The target is a bacterial type II toxin-antitoxin system HicB family antitoxin.

Target sequence: MERIEIELLAPTVIRMPGRRFPGVVVQGDSLSIIRSEVAEVTTLCAQGEVGEALESAQYLLAKLDEILGYYEDVLAGHGIDRPY

Starting antibody Fv, numbered sequentially along each chain: VH: QVQLVESGGGVVRPGRSLRLSCAASGFTFRHRGMNWVRQAPGKGLEWVAYILPFSVAQYYRDSVKGRFTISRDDSKNTLYLQMNSLRTEDTAVYYCARSPEESFTRGGLLMYMDVWGLGTTVTVSS VL: DIVMTQSPLSLSVTPGEPASISCRSSQSVNFLGLINKLDWYLQKPGHSPQLLIYLASNRFSGVPDRFSGSGSGTEYTLKISRVEAEDVGVYYCMQSLEFPLTFGQGTKLEIK

This is the structural model for those sequences.
Amino acid sequence: MERIEIELLAPTVIRMPGRRFPGVVVQGDSLSIIRSEVAEVTTLCAQGEVGEALESAQYLLAKLDEILGYYEDVLAGHGIDRPY
Amino acid sequence: QVQLVESGGGVVRPGRSLRLSCAASGFTFRHRGMNWVRQAPGKGLEWVAYILPFSVAQYYRDSVKGRFTISRDDSKNTLYLQMNSLRTEDTAVYYCARSPEESFTRGGLLMYMDVWGLGTTVTVSS
Amino acid sequence: DIVMTQSPLSLSVTPGEPASISCRSSQSVNFLGLINKLDWYLQKPGHSPQLLIYLASNRFSGVPDRFSGSGSGTEYTLKISRVEAEDVGVYYCMQSLEFPLTFGQGTKLEIK
């Protein structure tokens, strides 16, 4: 097992060695849920269910905004400017 | 308005099977992880199983692995527990319970149970 | 498995007096040193359990402010500042750090 040192700024917010800005860690099961929501959007689009596809896409967007909001709050608390 | 209603309990002999159902209403079921928790007569609470949104993964206590199967039908807003090879120690009230929506940041899954059903009774006796 | 041990297992309290229930885990339930994955439930006589406190110290919606939770690592406490008759029941702590989820044995609270 290779071991490396990482900088832990908060739960799921870390800085990898050699990186300028912190990254976000997404658990594998959480990532699978994100993937499944995207798959649902594509299925609903293929079926012509535009209203339901939009609702599913909006839910996914809200969850991504939650992740980025948390990331931004953590960076602000450590005096780090956003990379975007 | 948020509601969980269990059904399917009964009295059965050891070695038999039962299927529990939990009907959900008043919230977006597919976005919630769901649990089964049981309570033997006069005893404390015992977690049994959990299923993630979209059925992406299932987890069980060791004593039920291979005998019980947790599943969900998101089109019917229904959680299930298939209980096979029932034993007398499975005798309990079975509750379904809802966990919070997936939080992708705060240390992974949030597993506390904010809404509980009324329970359905399973009695396994010879 | 993480074993959760509650004390006391039974508590008899005069109305209006404080009550305190301890919960100890066999290993830390603190995630990354930052989040305490410990929750408290109340089961009133004849009812299903209800959530009181999540993530050690957060009161669930509708829970009176006389209930508070504290602690970290392996030791957690639920406090009731002034016990009322409606607080009668069995209190459970539960760790939510890892599967299998595990409850304490329960603490039965009664009115003197």

Every structure and every effect on binding here is computed from a model of the complex, not measured.

Round 1 modifies the starting design through heavy-chain F to D at position 104, and predicted affinity falls. The phenylalanine lies against target S30, I34, K63 and I67, whereas the aspartate variant cannot be placed reliably on the target. A small, charged group probably suits this largely nonpolar patch poorly. The starting design remains the parent sequence, the best so far and the base for the next replacement.

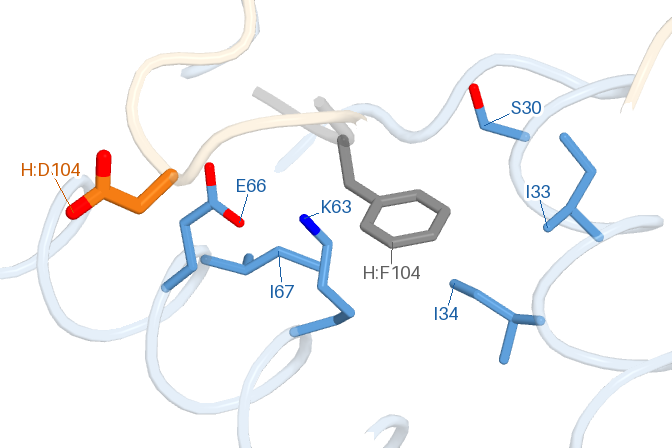
Heavy-chain F to D at position 104, overlaid on the parent pose near target S30, I34, K63 and I67, with the old side chain gray, the new orange and the target blue. In every panel, a dashed line is a polar contact in that particular model; the text goes by what most predictions agree on, which may be fewer bonds.

In round 2, heavy-chain T to R at position 105 together with light-chain F to Y at position 31 is predicted to bind better than the parent sequence. In CDR-H3, T105 touches target I67 and Y70 and makes a backbone hydrogen bond to target T12. Arginine keeps Y70 and adds a salt bridge to target D73, while heavy-chain F104 takes over the T12 bond. The light-chain residue only grazes the target in either form. The salt bridge is a plausible cause, but neither replacement is tested alone. Both are carried forward.

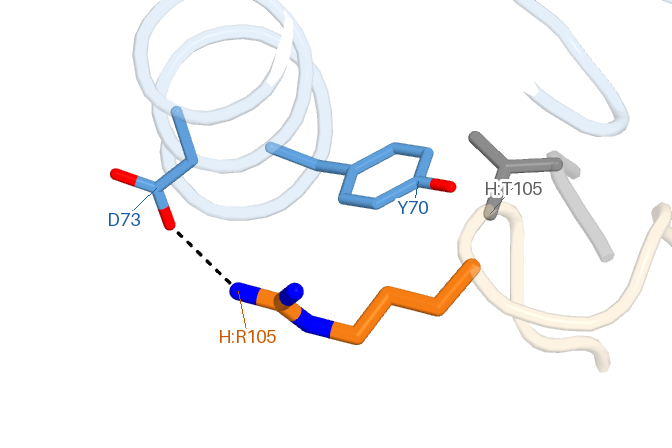
Heavy-chain T to R at position 105 beside target Y70 and D73, with the old binder overlaid on the new pose.

Round 3, heavy-chain H to K at position 31, appears to impair modelled binding. This CDR-H1 histidine hydrogen-bonds to target E37 and rests on target Y59. Lysine keeps only Y59, and neighboring heavy-chain R30 moves its salt bridge from target E37 to E40. A positive charge that finds no acidic partner seems insufficient here, and the parent sequence stands.

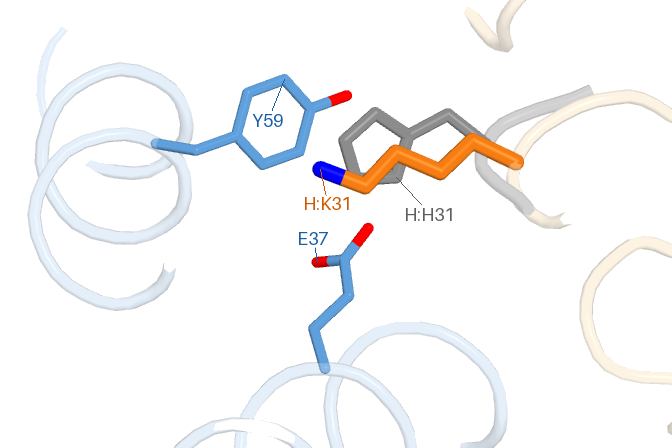
Heavy-chain H to K at position 31, with target E37 and Y59.

Round 4 changes the heavy chain by R to M at position 30 and F to T at position 54. What follows is a large predicted impairment. In the parent sequence, R30 pairs with target E37, and F54 in CDR-H2 covers the target helix at I33, S36 and E37. The variant has no dependable pose and is dropped. Losing the charge, the ring or both could be responsible.

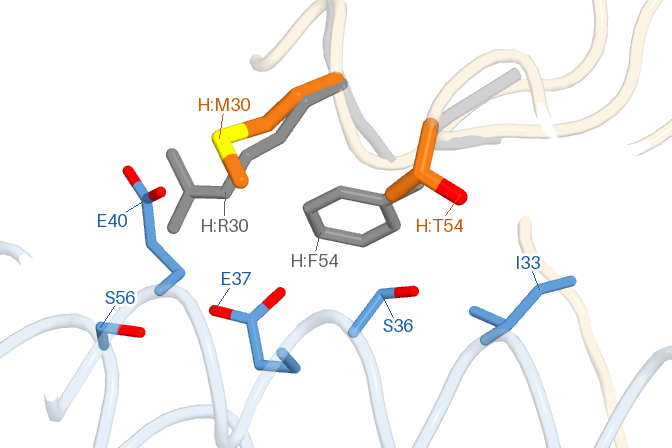
Heavy-chain R to M at position 30 and F to T at position 54, overlaid on the parent pose near target I33, S36, E37 and E40.

The round 5 variant, heavy-chain E to P at position 102, is expected to associate far less readily than the parent sequence. This CDR-H3 glutamate hydrogen-bonds to target S30 and has a backbone hydrogen bond with target K63. With proline, no convincing complex emerges. Proline lacks both the carboxylate and a backbone NH, and its rigid ring may distort the loop. Glutamate stays.

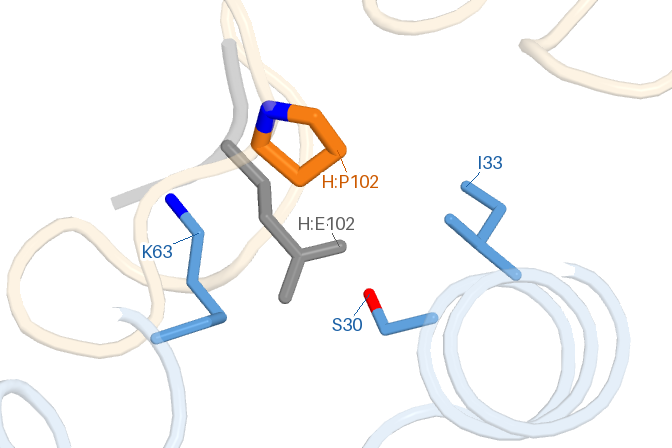
Heavy-chain E to P at position 102, with target S30, I33 and K63.

Round 6 brings heavy-chain F to H at position 104 and R to L at position 105, and computed affinity falls. F104 now touches target T12, V24, V26 and I67, of which histidine keeps only I67. Leucine still meets target Y70 but cannot pair with D73. Either loss could matter, and neither replacement is kept.

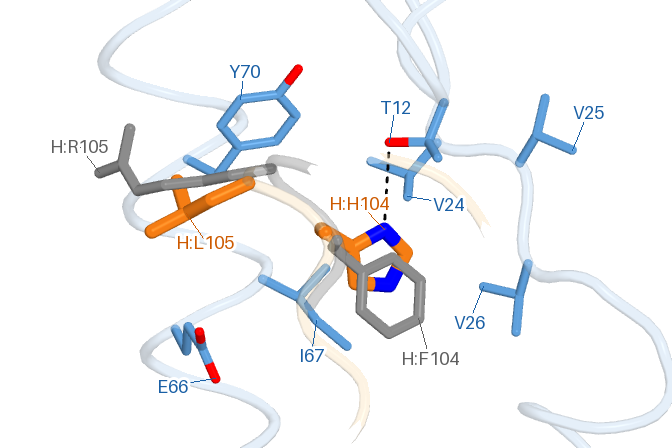
Heavy-chain F to H at position 104 and R to L at position 105, with target T12, V24, V26, I67 and Y70.

Versus the parent sequence, round 7's heavy-chain F to V at position 54 is predicted to bind worse. Valine reaches target S36 but loses I33 and E37. Although hydrophobic, it is probably too short to span the helix face, and it is set aside.

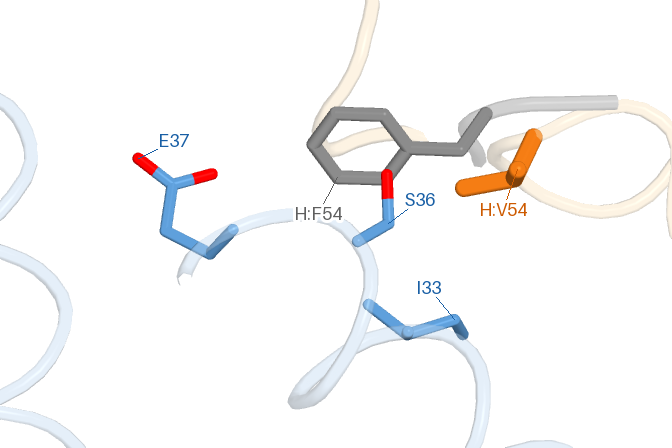
Heavy-chain F to V at position 54, with target I33, S36 and E37.

Round 8, heavy-chain F to P at position 54, appears to weaken computed binding. Proline likewise touches only target S36, and heavy-chain V56 loses its hold on target S32 and I33. This again suggests a need for a broad side chain, and phenylalanine stays.

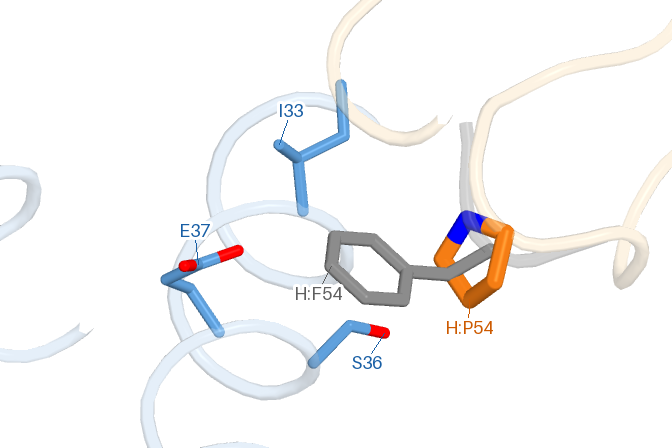
Heavy-chain F to P at position 54, with target I33, S36 and E37.

Round 9 changes the binder by heavy-chain H to R at position 31, and predicted binding is enhanced. Arginine retains target Y59 and exchanges histidine's hydrogen bond for salt bridges to target E37 and E55. Heavy-chain R30 also gains a bridge to E55. The long reach and forked guanidinium group of arginine probably let it engage acids that lysine misses. This variant becomes the parent sequence.

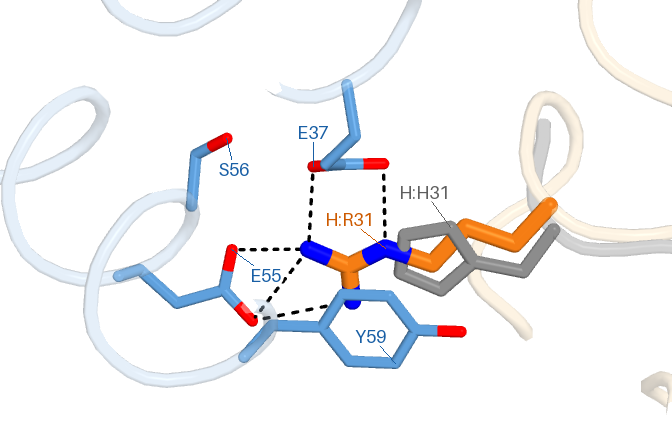
Heavy-chain H to R at position 31, with target E37, E55 and Y59.

The round 10 variant, heavy-chain F to Y at position 54, is expected to associate about as readily as the parent sequence. Tyrosine covers the same target I33, S36 and E37, suggesting that the ring is what counts. Heavy-chain R30 and R31 lose their bridges to target E37 but keep E55, and R30 gains one to target E40. The replacement is not adopted.

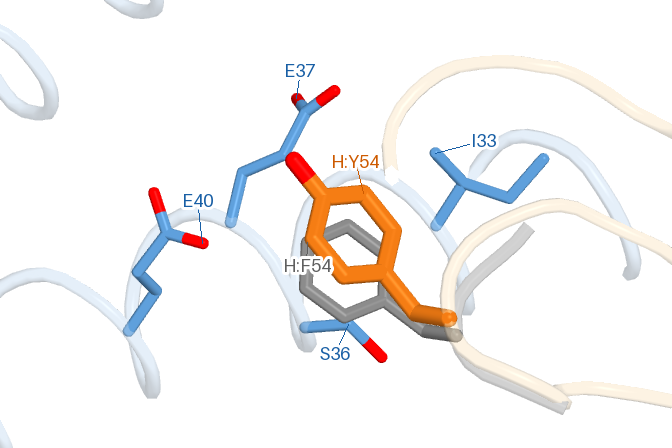
Heavy-chain F to Y at position 54, with target I33, S36, E37 and E40.

Round 11 modifies the binder through heavy-chain A to G at position 57, and predicted affinity holds steady. Neither residue makes lasting contact with the target from this CDR-H2 position, so the methyl group seems dispensable. The parent sequence is unchanged.

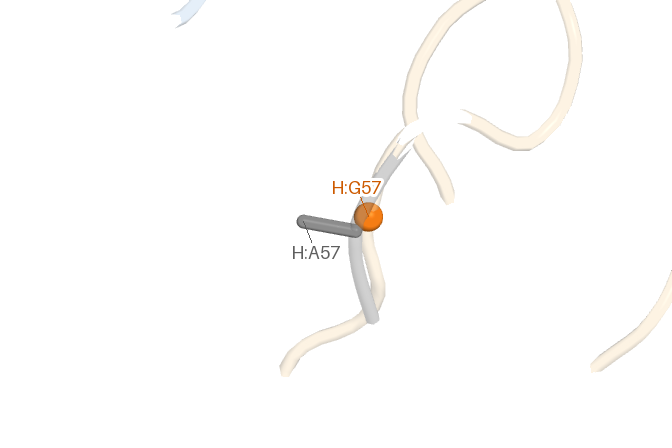
Heavy-chain A to G at position 57, with no target residue near enough to draw.

Against the parent sequence, round 12's heavy-chain R to Y at position 30 is predicted to bind far worse. Arginine bridges target E37 and E55 and lies against E40, while the tyrosine variant finds no reliable placement. A neutral ring presumably cannot substitute for a cation amid these acids. Arginine is retained.

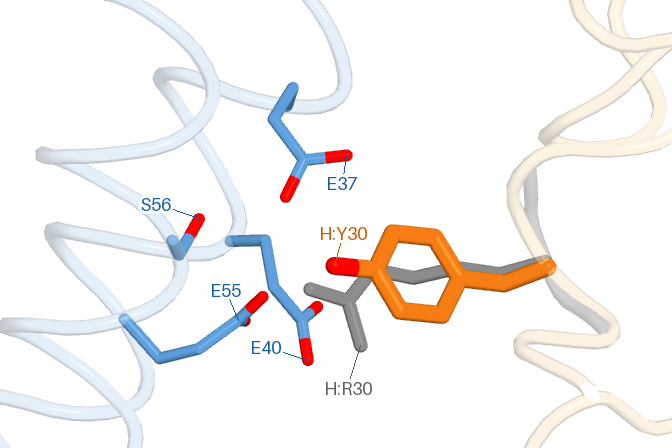
Heavy-chain R to Y at position 30, overlaid on the parent pose near target E37, E40 and E55.

Round 13, heavy-chain M to Y at position 111, appears to improve modelled binding. This CDR-H3 methionine has no persistent target contact, and tyrosine merely brushes target D29, while some packing elsewhere is lost. The contacts do not explain the gain. The replacement joins the parent sequence.

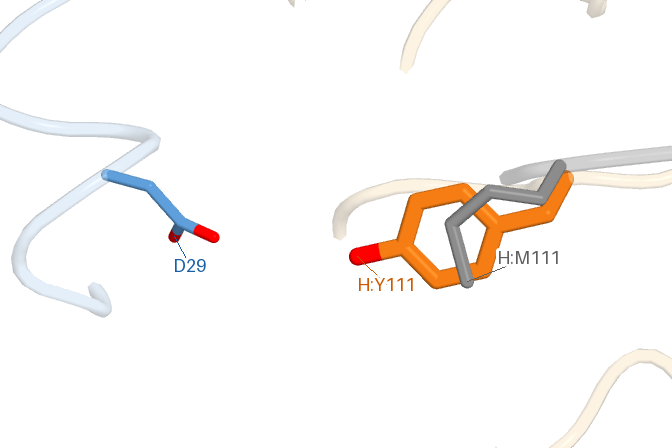
Heavy-chain M to Y at position 111, with target D29.

Round 14 applies heavy-chain F to Y at position 54 to the updated parent sequence. The prediction is essentially no net effect on binding. Either ring covers target I33, S36 and E37. Heavy-chain R30 and R31 again give up E37 while keeping target E55, so their E37 bridges may not be essential. Phenylalanine remains.

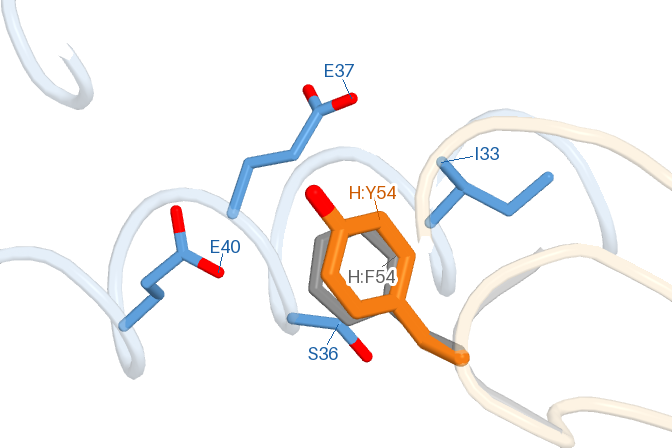
Heavy-chain F to Y at position 54, beside target I33, S36, E37 and E40.

The round 15 variant, heavy-chain V to I at position 56 plus G to D at position 107, is expected to associate less readily than the parent sequence. Isoleucine preserves valine's contacts with target S32 and I33. Glycine skims target P11 and T12, but aspartate has no stable partner, and heavy-chain F104 loses target T12 and V24. Aspartate may reshape CDR-H3, though the two effects cannot be separated. Both replacements are dropped.

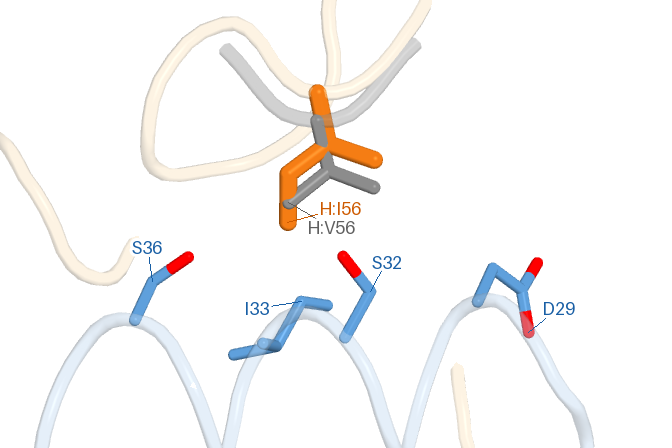
Heavy-chain V to I at position 56, with target D29, S32, I33 and S36.

Round 16 modifies the binder through heavy-chain R to L at position 31, and predicted affinity falls sharply. Arginine pairs with target E37 and E55 and leans on Y59, whereas the leucine variant yields no trustworthy pose. A nonpolar side chain probably leaves this acidic patch unsatisfied. Arginine stays.

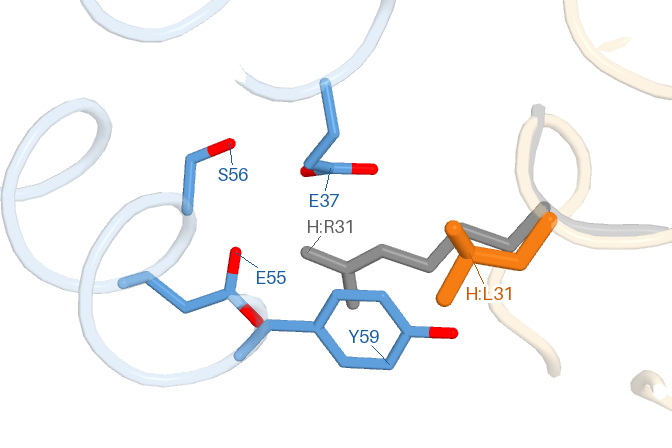
Heavy-chain R to L at position 31, overlaid on the parent pose near target E37, E55 and Y59.

The best design overall is that of round 13, predicted to bind far better than the start, with a confidently modelled interface. It carries heavy-chain H to R at position 31, T to R at position 105 and M to Y at position 111, plus light-chain F to Y at position 31.

Final sequence: VH: QVQLVESGGGVVRPGRSLRLSCAASGFTFRRRGMNWVRQAPGKGLEWVAYILPFSVAQYYRDSVKGRFTISRDDSKNTLYLQMNSLRTEDTAVYYCARSPEESFRRGGLLYYMDVWGLGTTVTVSS VL: DIVMTQSPLSLSVTPGEPASISCRSSQSVNYLGLINKLDWYLQKPGHSPQLLIYLASNRFSGVPDRFSGSGSGTEYTLKISRVEAEDVGVYYCMQSLEFPLTFGQGTKLEIK

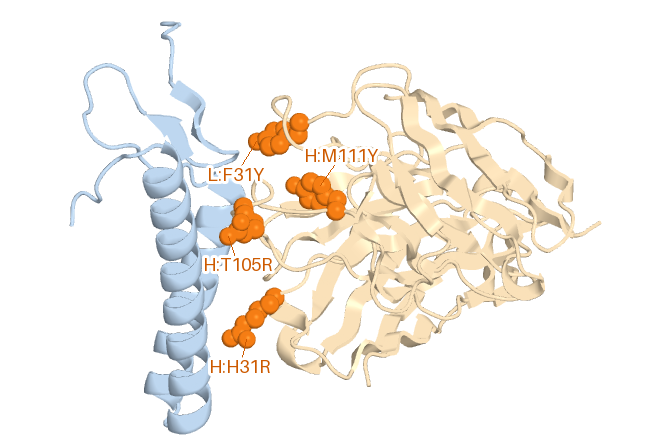
The final complex, with the target pale blue, the binder pale orange and side chains that differ from the start as orange spheres.

For this target, the predictions favor arginines facing its acids and aromatic rings on its nonpolar surfaces. On the heavy chain, that means arginine at positions 30 and 31 near target E37 and E55, phenylalanine or tyrosine at 54 across target I33, S36 and E37, and phenylalanine at 104 against target T12, V24 and I67. They also favor heavy-chain E102, bonded to target S30, and heavy-chain Y111, for unclear reasons. Heavy-chain R105 suits target Y70 and D73, although its support comes only from paired replacements. Light-chain L32, L34 and I35 gather around target P11 but are never varied.

The predictions disfavor, on the heavy chain, tyrosine at 30, lysine or leucine at 31, small side chains at 54, proline at 102 and aspartate at 104. Matching charge or hydrophobicity alone seems insufficient, since a side chain also needs the shape to reach its partners.